Reading a nanobody interface on an alpha/beta hydrolase family protein, one change at a time

The target is an alpha/beta hydrolase family protein from Actinomycetes, and the sequence shown may be only one domain of it. The binder is a nanobody, a single antibody domain that reaches its target mainly through three loops, CDR1, CDR2 and CDR3. Residues are numbered sequentially along each chain as shown.

Target sequence: MQFISEQRLDDGVLERDFTLGETPGTLWTPDSAQPLPLILMAHNNGMSRKQDRLVARARYTAARGYAVASVDAGG

Starting binder sequence: QVQLAESGGGLVQPGGSLRLSCSASGGISSILIMGWYRQAPGKQRELVASIFTGGSPYTNYADSVKGRFTISRDNVEKRVYLEMNNLKPEDTAVYYCNALAARGTYWGQGTQVTVSS

Modelled complex:
């Protein structure tokens, strides 16, 4: 696993893309050195981890002190 | 700083089994995903299996190992295990433990697995 992109968003949330083999994933975190509880965010079949509705939920959750992860598992 | 240590590699006959173990130490509370990669000589390093450390233990497997390998975790000890069954010569590789944490990614030194008839 490695981070392949990084962007700090307007609300201070850090958005980083990573890969699990060929499976794309994204991690949203507050910019904090403290340990963070992890939430795995599921999405419906046929949806992307990058759809606006899912990203907004991930950012809202991350801003409240969580590490939020999502992966685009095929199927 | 997270440090990873692999163990359990070795030589085994085709059809045999091995269990790899990976221990994490240091800033382990920041680890989000742990997993195993492997690299055979002359090939690119590839994902074997991964597991999330929080919430439901969501797992991901390479197609070539599904049904034969099982990843599991001990969240208290921050260890992951790879049970490898029905091993084939094409499973021969160096197996690396890997962790994705909020601050970065970390790799172990690797453990050799050799499946030879």
């Amino acid at each position: 696993m490695q981070f392949i992109s990084e962007q700090r968003l307007d609300d201070g949330v850090l958005e980083r893309d990573f890969t699990l083999g060929e499976t794309p994933g994204t991690l949203w975190t507050p910019d904090s050195a403290q340990p963070l509880p992890l939430i795995l965010m599921a999405h419906n079949n046929g949806m992307s981890r990058k759809q606006d509705r899912l990203v907004a939920r991930a950012r809202y959750t991350a801003a409240r002190g969580y590490a939020v992860a999502s992966v685009d598992a095929g199927g | 700083q997270v440090q990873l240590a692999e163990s359990g590699g070795g030589l085994v006959q085709p059809g045999g089994s091995l269990r790899l173990s990976c221990s994490a130490s240091g800033g382990i509370s920041s680890i989000l995903i742990m997993g195993w990669y492997r690299q055979a000589p002359g090939k690119q390093r590839e994902l074997v299996a991964s597991i999330f450390t929080g919430g439901s233990p969501y797992t991901n497997y390479a197609d070539s190992v599904k049904g034969r390998f099982t990843i599991s975790r001990d969240n208290v000890e921050k260890r992951v295990y790879l049970e490898m069954n029905n091993l084939k010569p094409e499973d021969t590789a160096v197996y690396y433990c890997n962790a994705l944490a909020a601050r970065g990614t970390y790799w172990g030194q690797g453990t050799q697995v050799t499946v030879s008839s």

The structures and the binding outcomes in this document all come from a structure prediction model; none has been measured.

In the starting model, the binder sits on a largely greasy face of the target. From CDR1, the binder's Leu32 lies against target Leu27, Leu38 and Ala67, Ile33 against Met1 and Phe18, and Ser29 against Pro35. From CDR2, Phe52 covers Leu38, Leu40 and Ala69, Tyr58 meets Leu40 and Val71, and Ser50 meets Leu20, as does framework Leu47, which also touches Gly21. From CDR3, Leu100 reaches Met1, Phe3 and Phe18, while Thr105 lies on Gln2 and Phe3. Polar links run to the target's backbone: the side chains of Tyr37 and Asn98 each hydrogen-bond to Met1, and the backbone of Ala102 bonds to Arg16. Each candidate below is compared with the parent sequence, the best design so far.

The first candidate changes leucine 100 to phenylalanine, in CDR3. Applied to this binder, it is predicted to yield a much looser binder of the target, so the parent sequence stands. Leu100 touches target Met1, Phe3 and Phe18; with phenylalanine the model finds no dependable placement. The larger, rigid ring may not fit the space that leucine fills.

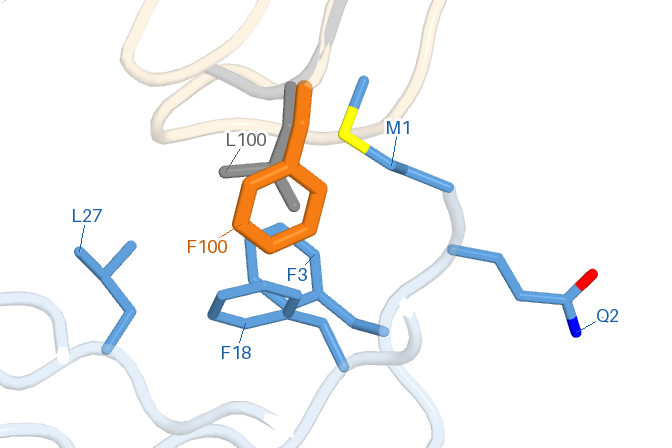
Leucine 100 to phenylalanine, old side chain gray and new one orange, laid onto the earlier design's pose beside target Met1, Gln2, Phe3, Phe18 and Leu27 in blue. Here and below, any dashes link polar atoms that lie close in one sampled model; the text goes by what most predictions agree on, which may be fewer bonds.

The next candidate pairs serine 29 to glutamine, in CDR1, with alanine 102 to phenylalanine, in CDR3. In simulations of the complex, this variant is predicted to bind about as favorably as the parent sequence, which is kept. Gln29 still rests on target Pro35. Phe102 keeps the backbone bond to Arg16 and adds contacts with Gln34, Pro35, Leu36 and Ala67. Elsewhere, Leu32 loses Ala67, Thr105 loses Phe3, and Phe52 trades Leu38 for Val71. These losses may offset the new contacts.

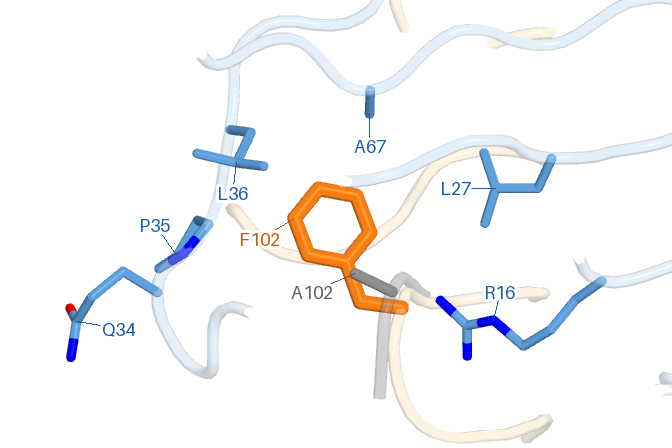
Alanine 102 to phenylalanine, with target Arg16, Leu27, Gln34, Pro35, Leu36 and Ala67.

Here phenylalanine 52 to serine, in CDR2, is examined together with alanine 101 to valine, in CDR3. Binding to the target is predicted to be greatly diminished, and the parent sequence is unchanged. Phe52 covers target Leu38, Leu40 and Ala69, whereas Ala101 only grazes Phe3. Neither new residue has a reliable modelled position. Serine is small and polar, so loss of greasy cover is a likely factor, but the pair cannot be separated.

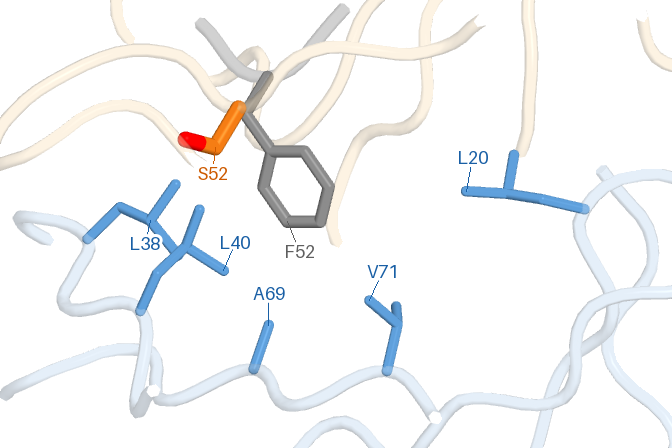
Phenylalanine 52 to serine, with target Leu20, Leu38, Leu40, Ala69 and Val71.

Threonine 105 to asparagine, in CDR3, is predicted to yield a much looser binder of the target, and the change is dropped. Thr105 lies on target Gln2 and Phe3; the asparagine version has no trustworthy contacts to compare. Asparagine lacks threonine's methyl group, which may matter beside Phe3.

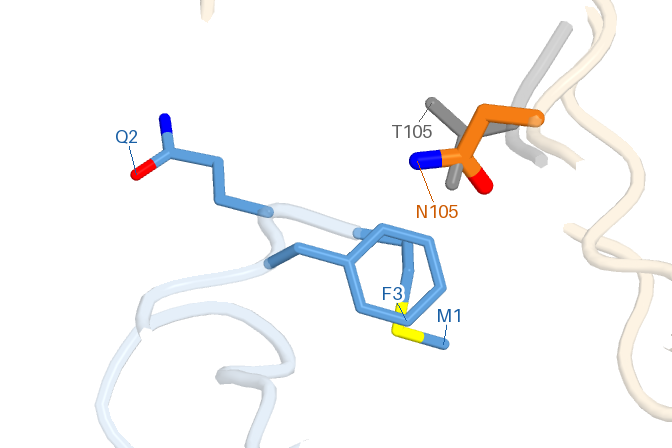
Threonine 105 to asparagine, with target Met1, Gln2 and Phe3.

The next candidate changes glycine 55 to phenylalanine, in CDR2. In simulations of the complex, it is predicted to bind more favorably than the parent sequence, and it becomes the new parent. Gly55 merely brushes target Leu38, and Phe55 makes no lasting contact of its own, while neighboring Phe52 gives up Ala69. The listed contacts do not explain the gain.

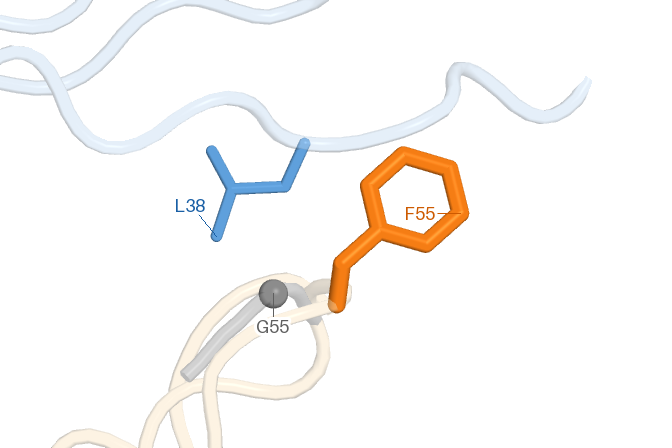
Glycine 55 to phenylalanine, with target Leu38.

Here isoleucine 33 to tryptophan, in CDR1, is examined with glycine 104 to leucine, in CDR3. Binding is predicted to be severely diminished, so Phe55 is carried forward without them. Ile33 touches target Met1 and Phe18, and Gly104 lies lightly near Phe3 and Arg16. The model cannot place either replacement with confidence. Both are much bulkier than what they replace, so crowding is possible, at one site or both.

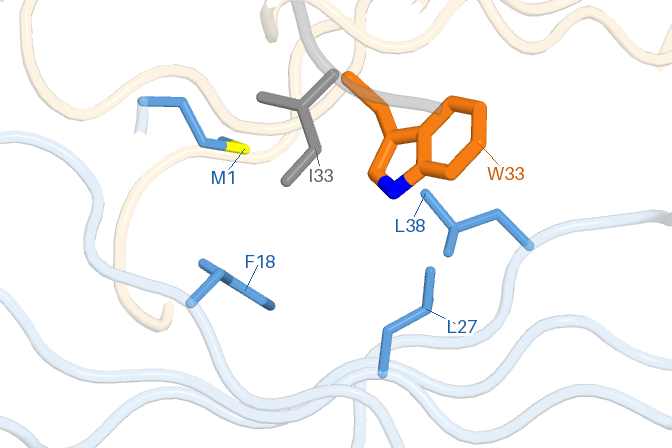
Isoleucine 33 to tryptophan, with target Met1, Phe18, Leu27 and Leu38.

Serine 50 to glycine, in CDR2, and asparagine 98 to glycine, in CDR3, applied together, are predicted to yield a looser binder of the target. The parent sequence remains. Position 50 grazes target Leu20 before and after. At 98, the side-chain hydrogen bond to the backbone of Met1 disappears, leaving a faint touch, and Tyr37 loses its bond to the backbone of Gly21. Ile33 gains Leu20 and Phe52 gains Phe18 and Val71, but Leu32 loses Ala67 and Thr105 loses Phe3. The missing polar link at 98 may contribute, though the two changes are not tested apart.

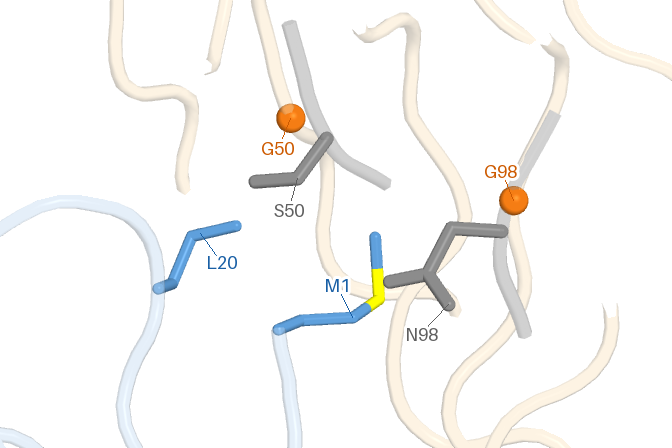
Asparagine 98 to glycine and serine 50 to glycine, with target Met1 and Leu20.

The next candidate changes only isoleucine 33 to valine. In simulations of the complex, it is predicted to bind far less favorably than the parent sequence, which holds its place. Ile33 rests on target Met1 and Phe18, and Val33 has no settled position there. Valine is slightly smaller, which suggests that this spot is sensitive to even modest changes in side-chain size.

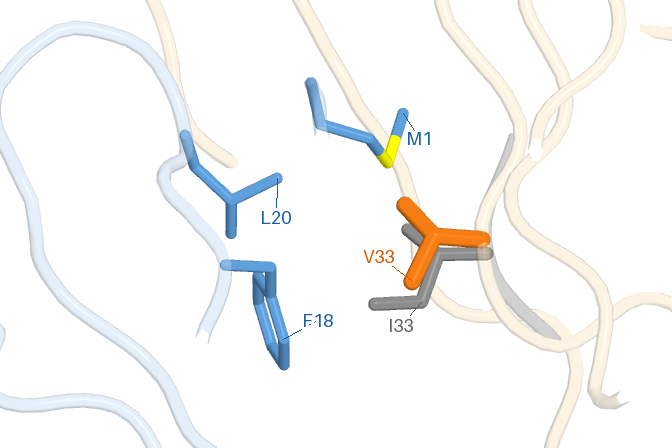
Isoleucine 33 to valine, with target Met1, Phe18 and Leu20.

Here asparagine 98 to valine is examined alone. Binding to the target is predicted to be greatly diminished by it, and Asn98 is retained. Its side chain bonds to the backbone of target Met1 and also lies against that residue. Valine cannot form such a side-chain hydrogen bond, a plausible reason for the loss, although the model gives no firm contacts for it.

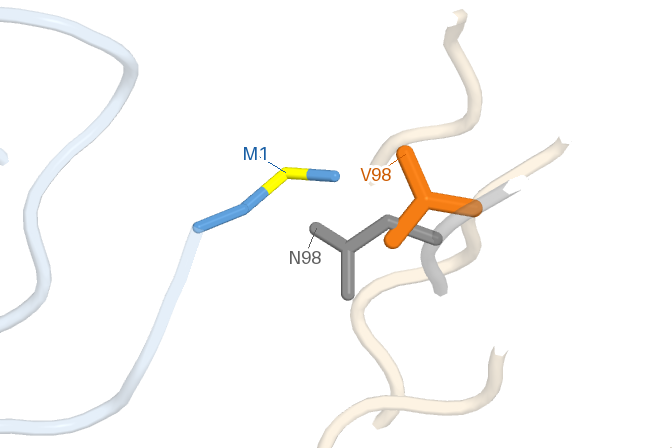
Asparagine 98 to valine, with target Met1.

Phenylalanine 52 to asparagine is predicted to yield a looser binder of the target, and the parent sequence is kept. In this parent, Phe52 covers target Leu20, Leu38 and Leu40; Asn52 keeps only Leu40. A smaller, polar side chain probably covers this greasy patch less well.

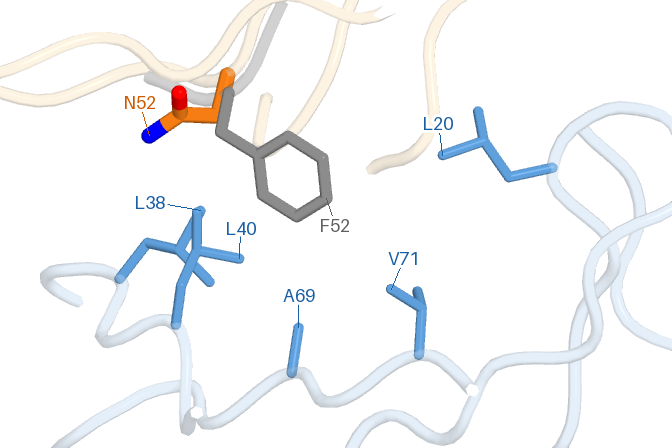
Phenylalanine 52 to asparagine, with target Leu20, Leu38, Leu40, Ala69 and Val71.

The next candidate joins serine 29 to phenylalanine with isoleucine 33 to leucine, both in CDR1. In simulations of the complex, it is predicted to bind far less favorably than the parent sequence, so neither change is adopted. Ser29 sits on target Pro35 and Ile33 on Met1 and Phe18, and neither replacement is placed reliably. Leucine matches isoleucine in size but branches differently, so shape may matter at 33; the larger residue at 29 could also be involved.

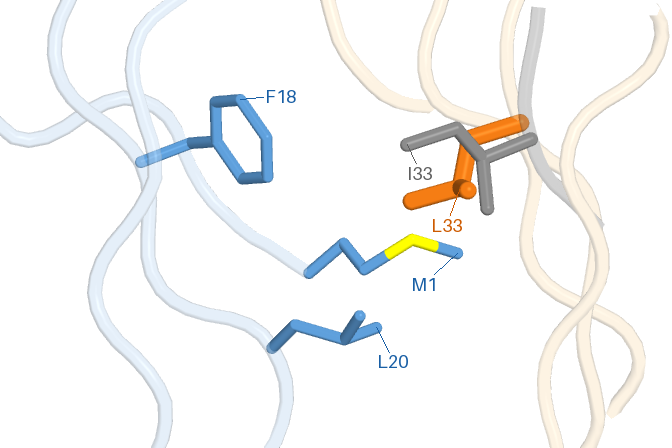
Isoleucine 33 to leucine, with target Met1, Phe18 and Leu20.

Here phenylalanine 52 to isoleucine is examined. Binding to the target is predicted to be greatly diminished by it, and Phe52 stays. The aromatic ring covers target Leu20, Leu38 and Leu40, and no stable arrangement appears for isoleucine. Being greasy is evidently not enough in the model; the flat ring may matter. The contacts do not show why isoleucine fares worse than asparagine.

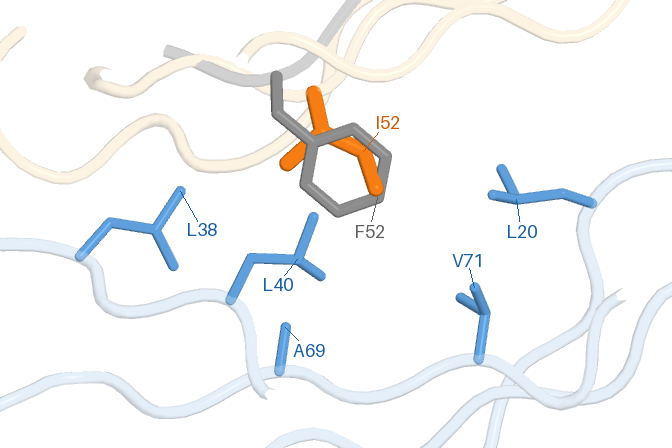
Phenylalanine 52 to isoleucine, with target Leu20, Leu38, Leu40, Ala69 and Val71.

Isoleucine 33 to tyrosine, in CDR1, and tyrosine 58 to arginine, in CDR2, together are predicted to yield a much looser binder of the target. The parent sequence is unaltered. Ile33 meets target Met1 and Phe18, Tyr58 meets Leu40, and both replacements lack a believable placement. Tyrosine brings bulk and a polar group to a greasy site at 33, but the pair leaves arginine's share unknown.

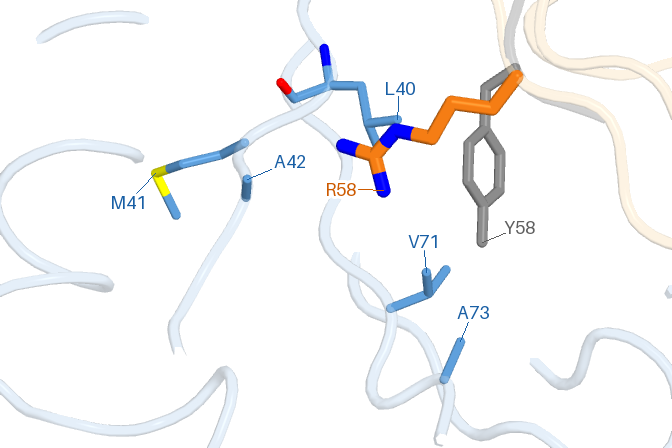
Tyrosine 58 to arginine, laid onto the earlier design's pose, with target Leu40, Met41, Ala42, Val71 and Ala73.

The next candidate changes asparagine 98 to leucine. In simulations of the complex, it is predicted to bind far less favorably than the parent sequence, which is retained. Leucine, like valine, cannot replace the side-chain hydrogen bond to the backbone of target Met1, and its position is again uncertain. Greasy bulk does not appear to compensate.

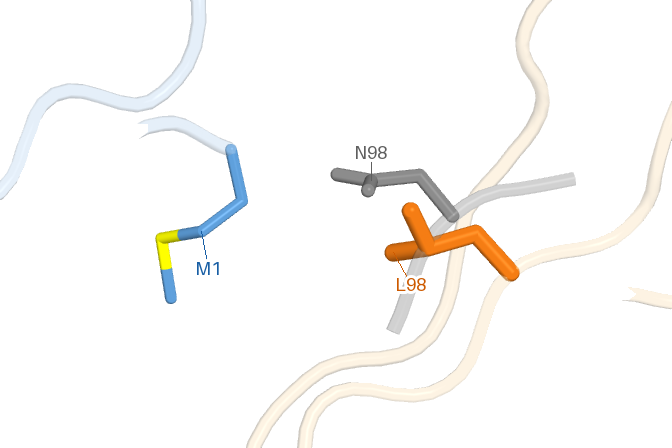
Asparagine 98 to leucine, with target Met1.

Here phenylalanine 55 back to glycine, in CDR2, is examined with arginine 103 to leucine, in CDR3. Binding is predicted to be diminished, and Phe55 and Arg103 both stay. Gly55 grazes target Leu38, while Leu103 rests on Ala33, where Arg103 had only light contact with Ala33 and Arg16. Ile33 gains Leu20 and Phe52 gains Ala69, but Tyr37 loses its bond to the backbone of Gly21. The result agrees with the earlier benefit of Phe55 without proving its share.

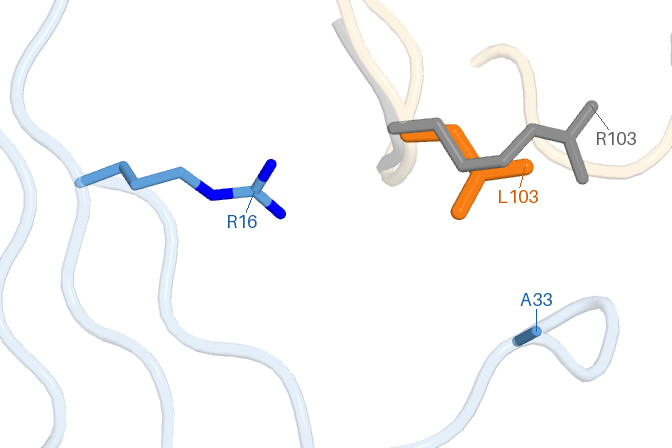
Arginine 103 to leucine, with target Arg16 and Ala33.

Tyrosine 58 to arginine, in CDR2, with alanine 102 to glutamine, in CDR3, is predicted to yield a tighter binder of the target. Both changes enter the new parent sequence. Arg58 still lies on target Leu40. Gln102 keeps the backbone bond to Arg16, while its side chain bonds to the backbone of Gln34 and Leu36 and touches Pro35 and Leu36. These added polar links may help, but the pair shares the credit.

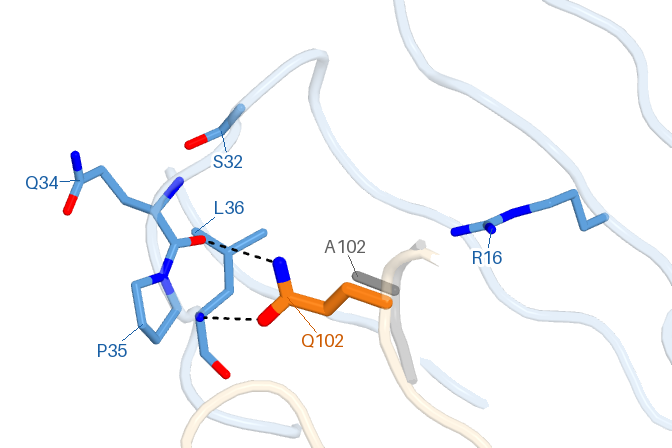
Alanine 102 to glutamine, with target Arg16, Ser32, Gln34, Pro35 and Leu36.

The next candidate combines serine 50 to proline with serine 56 to glutamate, both in CDR2. In simulations of the complex, it is predicted to bind more favorably than the parent sequence, and it becomes the new parent. Pro50 lies firmly on target Leu20, which Ser50 only grazed; Glu56, like Ser56, has no lasting contact. Phe55 gains Leu40, while Phe52 loses Leu20 and Arg58 loses Leu40. Proline's greasier surface may suit Leu20, though glutamate's part is unresolved.

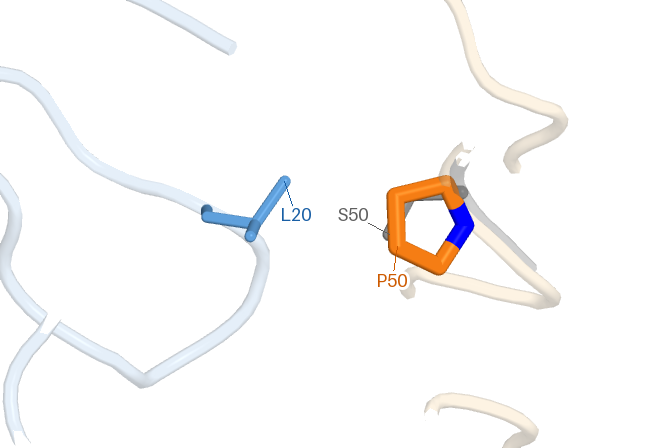
Serine 50 to proline, with target Leu20.

Here isoleucine 33 to leucine is examined with glycine 104 to leucine. Binding to the target is predicted to be greatly diminished, and the parent sequence stands. This time the contacts are readable: Leu33 keeps target Met1 but loses Phe18, while Leu104 only grazes Phe3 and Arg16. The lost contact may contribute, but the two changes remain entangled.

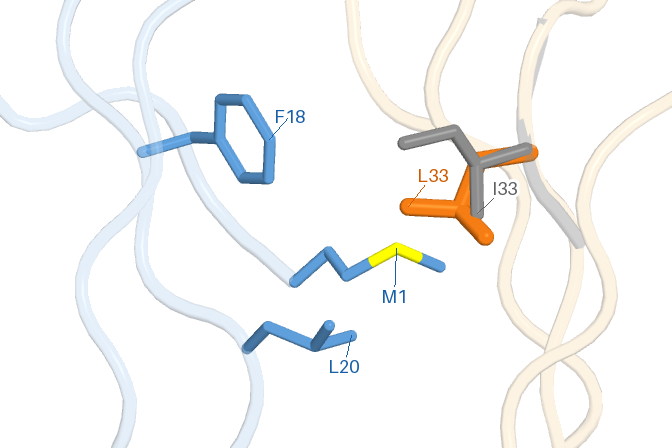
Isoleucine 33 to leucine, with target Met1, Phe18 and Leu20.

The overall best is therefore the parent carrying Pro50, Phe55, Glu56, Arg58 and Gln102. It is predicted to bind far better than the starting design.

Final binder sequence: QVQLAESGGGLVQPGGSLRLSCSASGGISSILIMGWYRQAPGKQRELVAPIFTGFEPRTNYADSVKGRFTISRDNVEKRVYLEMNNLKPEDTAVYYCNALAQRGTYWGQGTQVTVSS

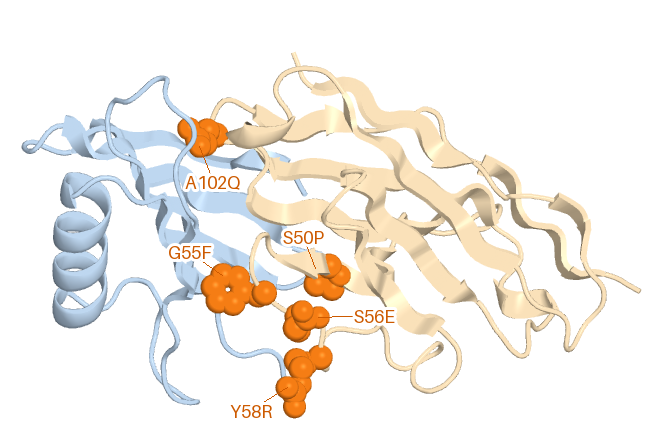
The whole final complex, target pale blue and binder pale orange, with the side chains that differ from the start as orange spheres.

What does this target want from a binder? The predictions favor keeping isoleucine at 33, against target Met1 and Phe18: valine alone is costly, and every combination replacing Ile33 also fails to improve binding. They favor leucine over phenylalanine at 100 and threonine over asparagine at 105. At 98 they favor asparagine, whose side chain bonds to the backbone of Met1; valine and leucine are each costly alone. At 52 they favor an aromatic ring over the target's leucines, with asparagine and isoleucine both inferior.

Around this core, phenylalanine at 55 is favored on its own evidence, though its contacts do not say why. Glutamine at 102 offers side-chain links to the backbone of Gln34 and Leu36, and proline at 50 offers a greasy surface to Leu20, but each arrived with a partner, Arg58 and Glu56 respectively, so their separate worth is open. Position 29 accepts glutamine in a pair of neutral overall effect. Leucine at 104 appears only in poor combinations with changes at 33, so caution there is reasonable, not proven. The general lesson is to preserve the close-fitting greasy contacts and the polar links to the target's backbone, and to seek gains at the more lightly engaged positions around them.